Successive mutations in a nanobody against a phage tail-completion protein

The target was a tail-completion protein from an unclassified member of the Caudoviricetes, the tailed bacteriophages, and the sequence used may be a single domain of it. The binder was a nanobody of 119 residues, numbered sequentially along the chain rather than by an antibody scheme. The structures and the changes in binding described here were all computed; none was measured.

Target sequence: MIEIDLKNDLESSMGMNAYPIKIPQNAAYPAIVYKEISNGRNDDSNLDSSNLRNKYYEIVIVTPDSELVITKKNELIEKYEGFSGTMGETDIFISRIESSVPTFDNAQQNFEYNITIKFTENI

Starting nanobody sequence: EVQLLESGGGLVQPGGSLRLSCAASGRLFSAYIMAWFRQAPGKERELVSEITIGGSTKYADSVKGRFTISRDNSKNTLYLQMNSLKPEDTAVYYCNARIYKNGEQVNYWGQGTLVTVSS

Modelled complex:
Amino acid sequence: MIEIDLKNDLESSMGMNAYPIKIPQNAAYPAIVYKEISNGRNDDSNLDSSNLRNKYYEIVIVTPDSELVITKKNELIEKYEGFSGTMGETDIFISRIESSVPTFDNAQQNFEYNITIKFTENI
Amino acid sequence: EVQLLESGGGLVQPGGSLRLSCAASGRLFSAYIMAWFRQAPGKERELVSEITIGGSTKYADSVKGRFTISRDNSKNTLYLQMNSLKPEDTAVYYCNARIYKNGEQVNYWGQGTLVTVSS
């Protein structure tokens, strides 16, 4: 499943824990949270007759260290922009960075980089 | 870029202990996944232990329960506490720092420190 394979790929490459949907209350930083999201357009209709499927993921890097969050955002972009190959058991035809947006969580005093990635999967 | 310098190796009797240190220079040590590798004479280099930027650790089966990896980001230093040393732990121990850069993993290596476990 791409969700499990993405978790493992993020953890091994970025060197920090990755959590689905939300970061647990007592988790150590730095951390990644990721979730599947819908594109406002349905790109899957353009792939109905193929073995290709698009999935969009929001991936957020979270840490109180501003220099670290920027460093790790750049690493993540370099890893996934134009990636083609095997991610665990998931075969990625191509992945693309769709957006990257910094924010700051005043309540937790954390810097965040929100990266949206389109994964085009061979199924 | 990071430069790595190991220290703390030496001659020790079986059952003894040593603490290895790896001093890192360069920016943002906290962004690197750190590891210890070792290479015994005539053998391939093998992973001994790894510590992530968030502090999660893993160990080769042959050293579990005897060795402890740790890092101190305020001192840019990686450590390996080696207890209950055996003759088969004799090797050159290498510090490794790993980061993703320019679309690929990049590894930096120290020059190594010799650990000899002998009666």

In its modelled pose, the starting design lay across a helix of the target (residues 67 to 79) and two nearby loops. From CDR1, binder Arg27 formed a salt bridge with target Glu67, Leu28 packed against Glu67 and Thr71, the backbone of Ala31 hydrogen-bonded to Lys72, and Ile33 rested on Gly15. CDR2 covered the loop around Gly15: Thr52 packed on that glycine, Ile53 and Gly54 paired with it backbone to backbone, and Ile53 also reached Met16, Pro30 and Lys72. In CDR3, Ile99 lay against Glu75, Tyr100 packed on Glu75 and Lys79 with a backbone hydrogen bond to Glu75, and the backbone of Asn102 hydrogen-bonded to Glu78.

The first candidate combined L28Q and A31G in CDR1 with T52G in CDR2. The original residues packed on target Glu67 and Thr71, hydrogen-bonded through the backbone to Lys72, and packed on Gly15, respectively. It is these three mutations whose consequences for binding are reported here: predicted binding worsened by a large margin, and the starting design was kept. The modelled complex did not settle into a pose that could be trusted, so no new contacts can be described. All three mutations gave up side-chain bulk or greasy surface, which may have weakened the packing, but their separate effects cannot be told apart.

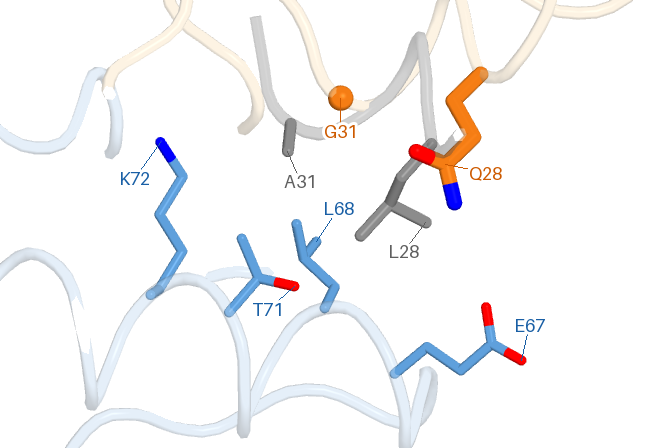
Close-up of L28Q and A31G near target Glu67, Leu68, Thr71 and Lys72, with the old side chains in gray, the new ones in orange and the target's residues in blue. The close-ups each come from a single predicted structure, whose polar contacts are dashed; the discussion ignores those that don't recur across predictions.

The next candidate carried L28I and I33L in CDR1 and Y100N in CDR3. Leu28 again covered target Glu67 and Thr71, Ile33 sat on Gly15, and Tyr100 contacted Glu75 and Lys79. My reading of this trio was a probable loss in affinity, and the best design so far stayed unchanged. The model again gave no reliable placement for the new residues. Asparagine lacks the broad aromatic ring of tyrosine, which may have cost packing on the helix, although the two subtler CDR1 mutations could also have contributed.

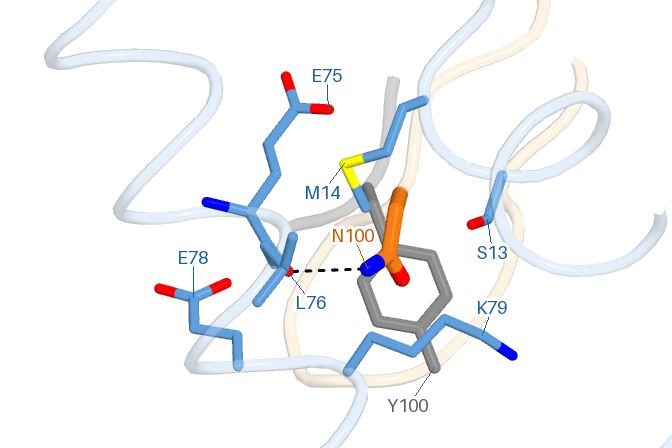
Close-up of Y100N with target Ser13, Met14, Glu75, Leu76, Glu78 and Lys79.

The third candidate joined R27E in CDR1, G54T in CDR2 and K101H in CDR3. Arg27 held the salt bridge to target Glu67, Gly54 paired through its backbone with Gly15, and Lys101 made only slight contact with Glu78. Compared with the best design so far, the combination was predicted to produce looser binding, and it was dropped. Its pose was too uncertain to read contacts from. The plainest suspect is R27E, which would set a negative charge against the negative Glu67, but the trio was never separated.

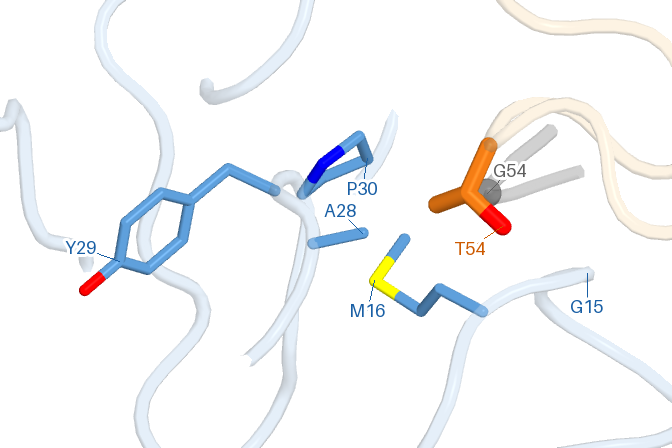
Close-up of G54T with target Gly15, Met16, Ala28, Tyr29 and Pro30.

I99H was then made alone in CDR3, where Ile99 had packed on target Glu75. What this mutation did to the binder, by prediction, was raise its affinity, and I99H was carried forward. The contacts do not obviously explain the gain, since His99 touched Glu75 only lightly. A polar side chain that can carry positive charge may simply suit an acidic neighbor better than a greasy one.

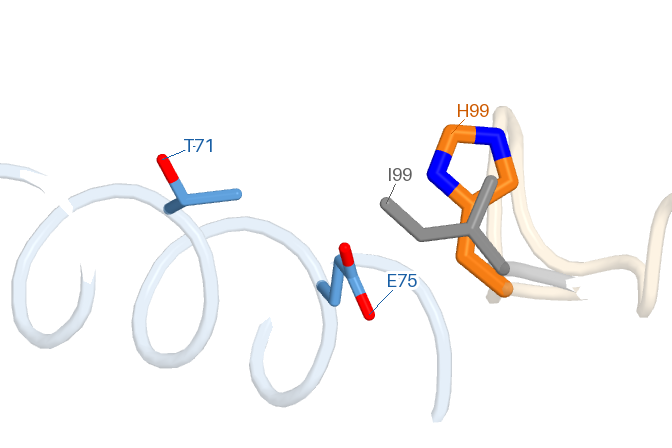
Close-up of I99H with target Thr71 and Glu75.

The following candidate paired L28I in CDR1 with H99I and N102D in CDR3. Leu28 now packed on target Glu67 and Leu68, His99 lay lightly by Glu75, and the backbone of Asn102 hydrogen-bonded to Glu78. Introduced together into the binder, these mutations gave a predicted affinity that was compromised, so His99 and its neighbors were retained. Ile28 packed on Glu67 and Thr71, Ile99 returned to Glu75, and Asp102 kept its backbone hydrogen bond. Asp102 also brought a negative charge close to Glu78, a likely source of repulsion, though the other two mutations may share the blame.

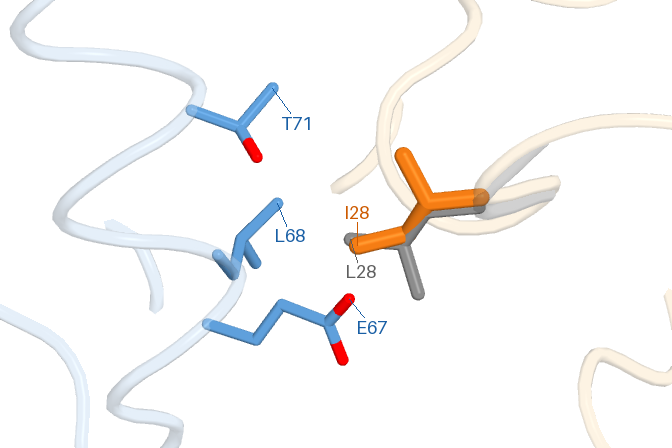
Close-up of L28I with target Glu67, Leu68 and Thr71.

Two aromatic mutations came next, I53Y in CDR2 and Y100F in CDR3. Ile53 paired with the backbone of target Gly15 and packed on Met16, Pro30 and Lys72, while Tyr100 packed on Ser13 and Lys79. It is this pair whose consequences are given here: binding was predicted to worsen greatly, and neither mutation was kept. No dependable pose emerged. Tyrosine may have been too bulky for the space filled by Ile53, but this candidate alone could not separate that effect from the loss of the Tyr100 hydroxyl.

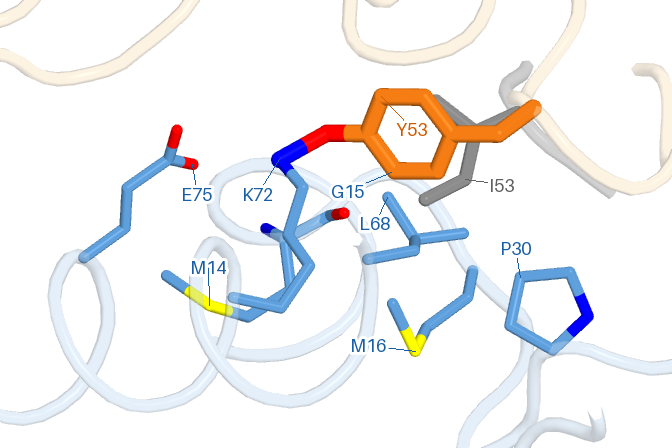
Close-up of I53Y with target Met14, Gly15, Met16, Pro30, Leu68, Lys72 and Glu75.

T52N changed a single CDR2 residue, Thr52, which packed on target Gly15. My reading was a probable gain in affinity, and Asn52 joined the best design so far. Asn52 still packed on Gly15, and nearby binder Ser56 gained a hydrogen bond to target Asn17. The more polar side chain may have suited this polar stretch of the loop.

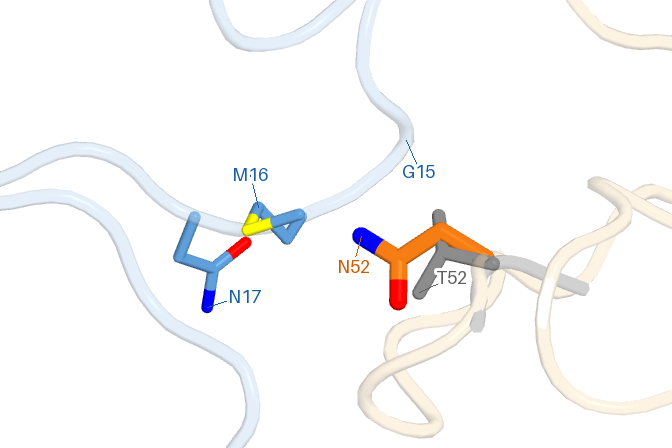
Close-up of T52N with target Gly15, Met16 and Asn17.

S30E altered CDR1, where Ser30 had only slight contact with target Asp65 and Leu68. Compared with the best design so far, this mutation was predicted to produce looser binding, and Ser30 was restored. Glu30 sat near Asp65, and repulsion between the two negative charges is the likely reason.

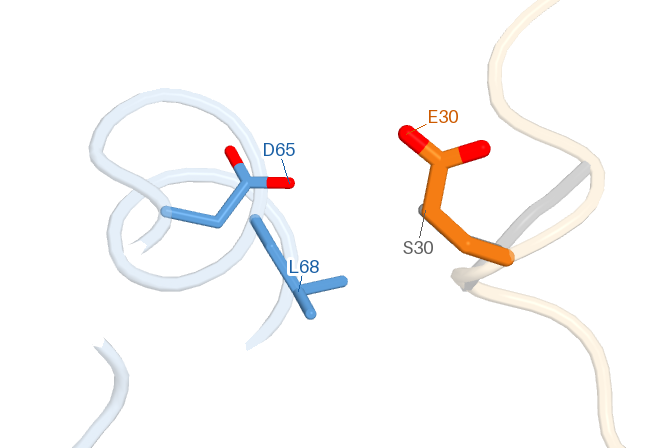
Close-up of S30E with target Asp65 and Leu68.

G103A added one methyl group in CDR3, where Gly103 lay at the margin of target Glu78 and Lys79. What it did to the binder, by prediction, was leave affinity about the same, and Gly103 was kept. Ala103 still touched Glu78 only lightly. With so little contact before or after, there was probably little to gain or lose.

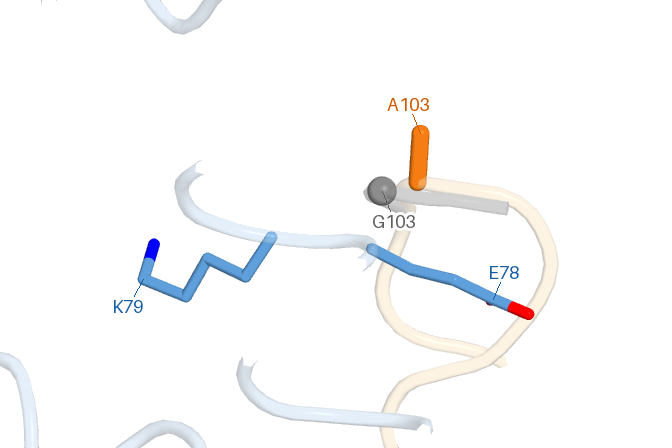
Close-up of G103A with target Glu78 and Lys79.

The next candidate combined S56Y in CDR2 with H99R in CDR3. Ser56 hydrogen-bonded to target Asn17, and His99 sat lightly against Glu75. Introduced together, the two mutations gave a predicted affinity that was improved, and both were carried forward. Tyr56 packed on Asn17 and Ala28, with hydrogen bonds to Tyr19 and to the backbone of Ala28, while Arg99 formed a salt bridge with Glu75. A larger side chain that can also hydrogen-bond, and a firm positive charge beside an acid, both offer plausible reasons, but their shares are unknown.

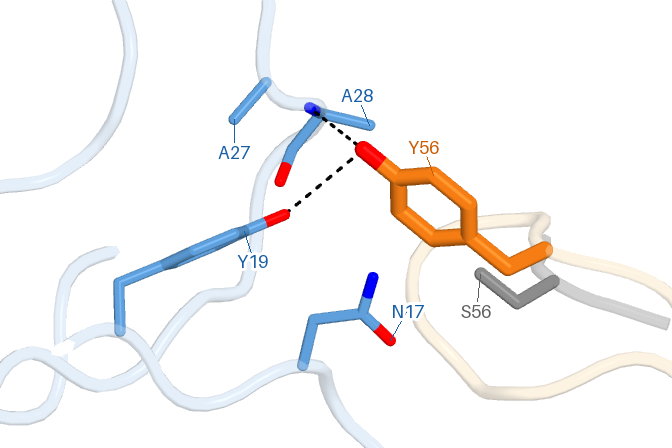
Close-up of S56Y with target Asn17, Tyr19, Ala27 and Ala28.

I53Y was now tested by itself in CDR2. Ile53 still paired with the backbone of target Gly15 and packed on Gly15, Met16, Pro30 and Lys72. It is this single mutation whose consequences are reported here: predicted binding worsened severely, and Ile53 stayed. The pose could not be trusted, but with no partner mutation present the loss belonged to tyrosine, whose size was probably poorly accommodated here.

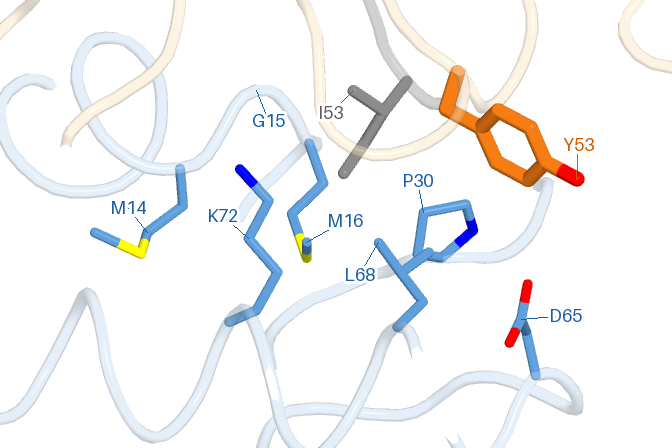
Close-up of I53Y with target Met14, Gly15, Met16, Pro30, Asp65, Leu68 and Lys72.

A31K placed a long, charged side chain in CDR1, where the backbone of Ala31 hydrogen-bonded to target Lys72. My reading was a probable and large loss in affinity, and Ala31 was kept. No reliable pose was obtained. A lysine so near Lys72 would probably have met repulsion between like charges.

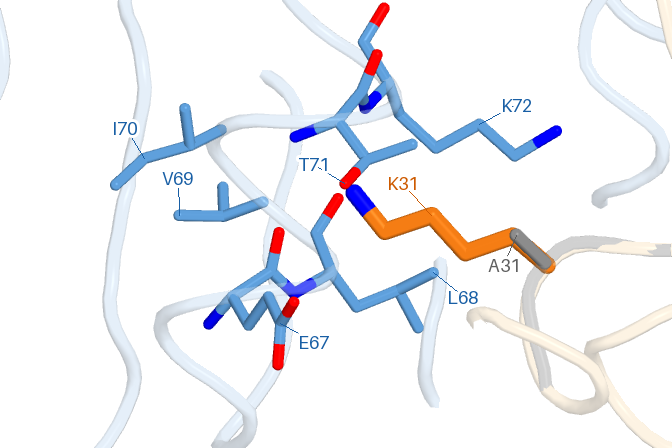
Close-up of A31K, laid onto the earlier design's pose, with target Glu67, Leu68, Val69, Ile70, Thr71 and Lys72.

The next candidate carried I53L in CDR2 with N102K and N107D in CDR3. Ile53 held the contacts just described, the backbone of Asn102 hydrogen-bonded to target Glu78, and Asn107 had no steady contact with the target. Compared with the best design so far, the trio was predicted to produce tighter binding, and all three mutations were carried forward. Leu53 kept the backbone pairing with Gly15 and the packing on Gly15, Pro30 and Lys72, but not that on Met16. Lys102 kept its backbone bond, and its positive charge near Glu78 may have helped, although the gain cannot be assigned to any one mutation.

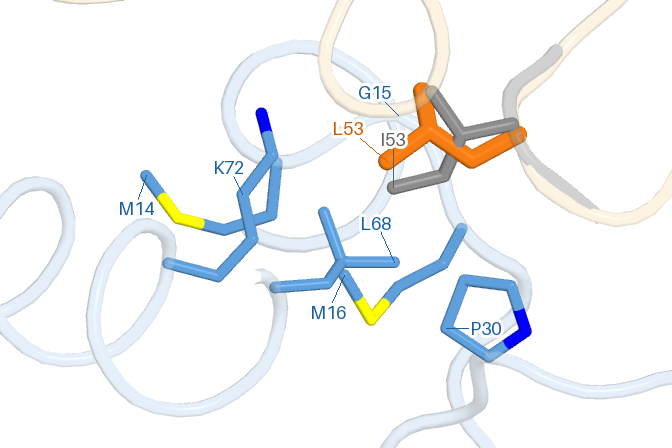
Close-up of I53L with target Met14, Gly15, Met16, Pro30, Leu68 and Lys72.

L53I, which restored the earlier CDR2 residue, was then paired with Y100R in CDR3. Leu53 had the contacts given above, and Tyr100 packed on target Ser13 and Lys79. What the pair did to the binder, by prediction, was lower its affinity, and both mutations were discarded. Ile53 regained Met16, while Arg100 still packed on Ser13 and Lys79. The positive charge of Arg100 close to Lys79 is a likely cause, though a contribution from L53I cannot be excluded.

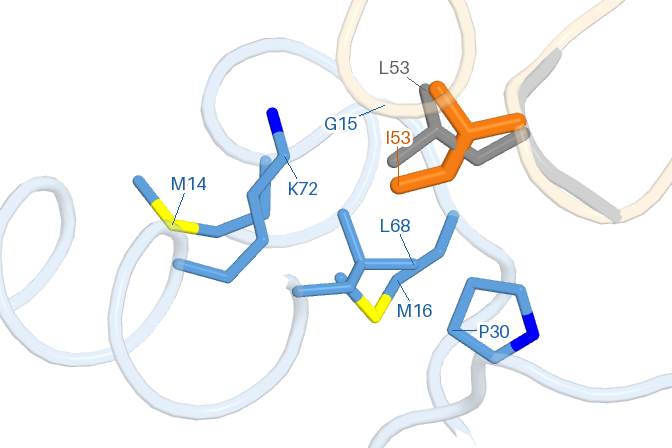
Close-up of L53I with target Met14, Gly15, Met16, Pro30, Leu68 and Lys72.

E104K reversed a charge in CDR3 at a residue with no steady contact with the target. Introduced into the binder, it gave a predicted affinity that was about the same, and Glu104 was retained. Lys104 made no steady contact either, which fits the lack of effect.

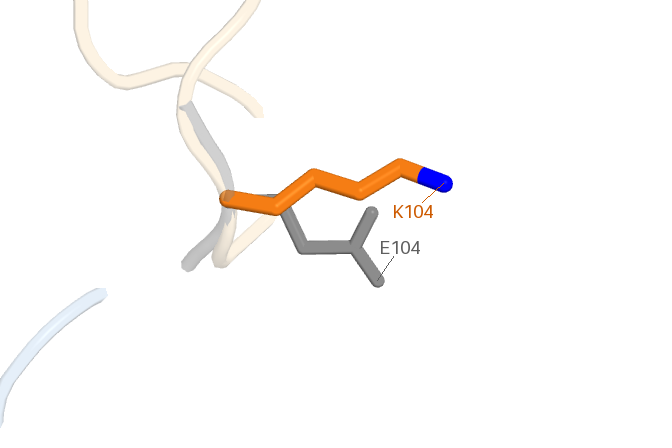
Close-up of E104K, where no target residue lies close enough to be drawn.

The overall best was therefore the candidate that introduced I53L, N102K and N107D on top of T52N, S56Y and the arginine at position 99. Its binding was predicted to be far better than that of the starting design, and its modelled interface was confident.

Final nanobody sequence: EVQLLESGGGLVQPGGSLRLSCAASGRLFSAYIMAWFRQAPGKERELVSEINLGGYTKYADSVKGRFTISRDNSKNTLYLQMNSLKPEDTAVYYCNARRYKKGEQVDYWGQGTLVTVSS

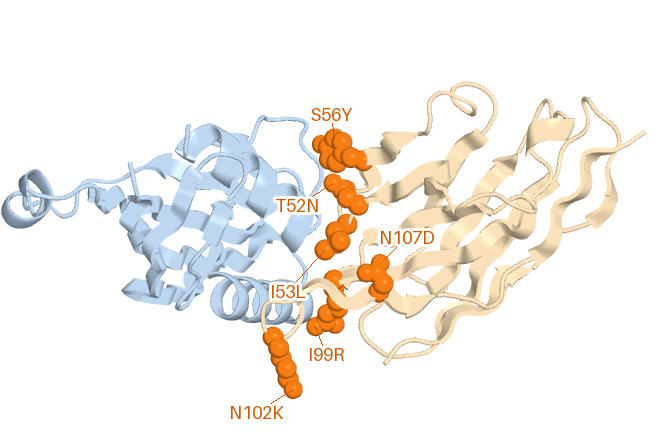
The whole final complex, with the target in pale blue, the binder in pale orange and the side chains that differ from the start as orange spheres.

Taken together, the predictions favor a binder that answers the charges of this target and fits closely around Gly15. Along the acidic face of the helix, they favor positive side chains: Arg27 by Glu67, Arg99 by Glu75 and, less certainly, Lys102 by Glu78. Histidine at 99 improved on isoleucine by itself, whereas arginine was tested only alongside S56Y. Acidic residues are best avoided near Asp65, as S30E showed alone, and probably also at 27 and 102. Near Lys72 and Lys79 the caution is reversed: lysine at 31 was strongly unfavorable, and arginine at 100 appeared only in a weaker pair. Small Ala31 and aromatic Tyr100 remain the favored choices there. Around Gly15, the predictions favor asparagine at 52 and a branched aliphatic residue at 53, with leucine perhaps ahead of isoleucine and tyrosine clearly to be avoided. Gly54 is best left alone, and tyrosine at 56 is favored for its contacts with Asn17, Tyr19 and Ala28, though its gain was shared with Arg99. Leu28 and Ile33 also merit keeping, since their replacements appeared only in weaker combinations. Positions 103 and 104, at or beyond the edge of the interface, tolerated the changes tried and offer little leverage.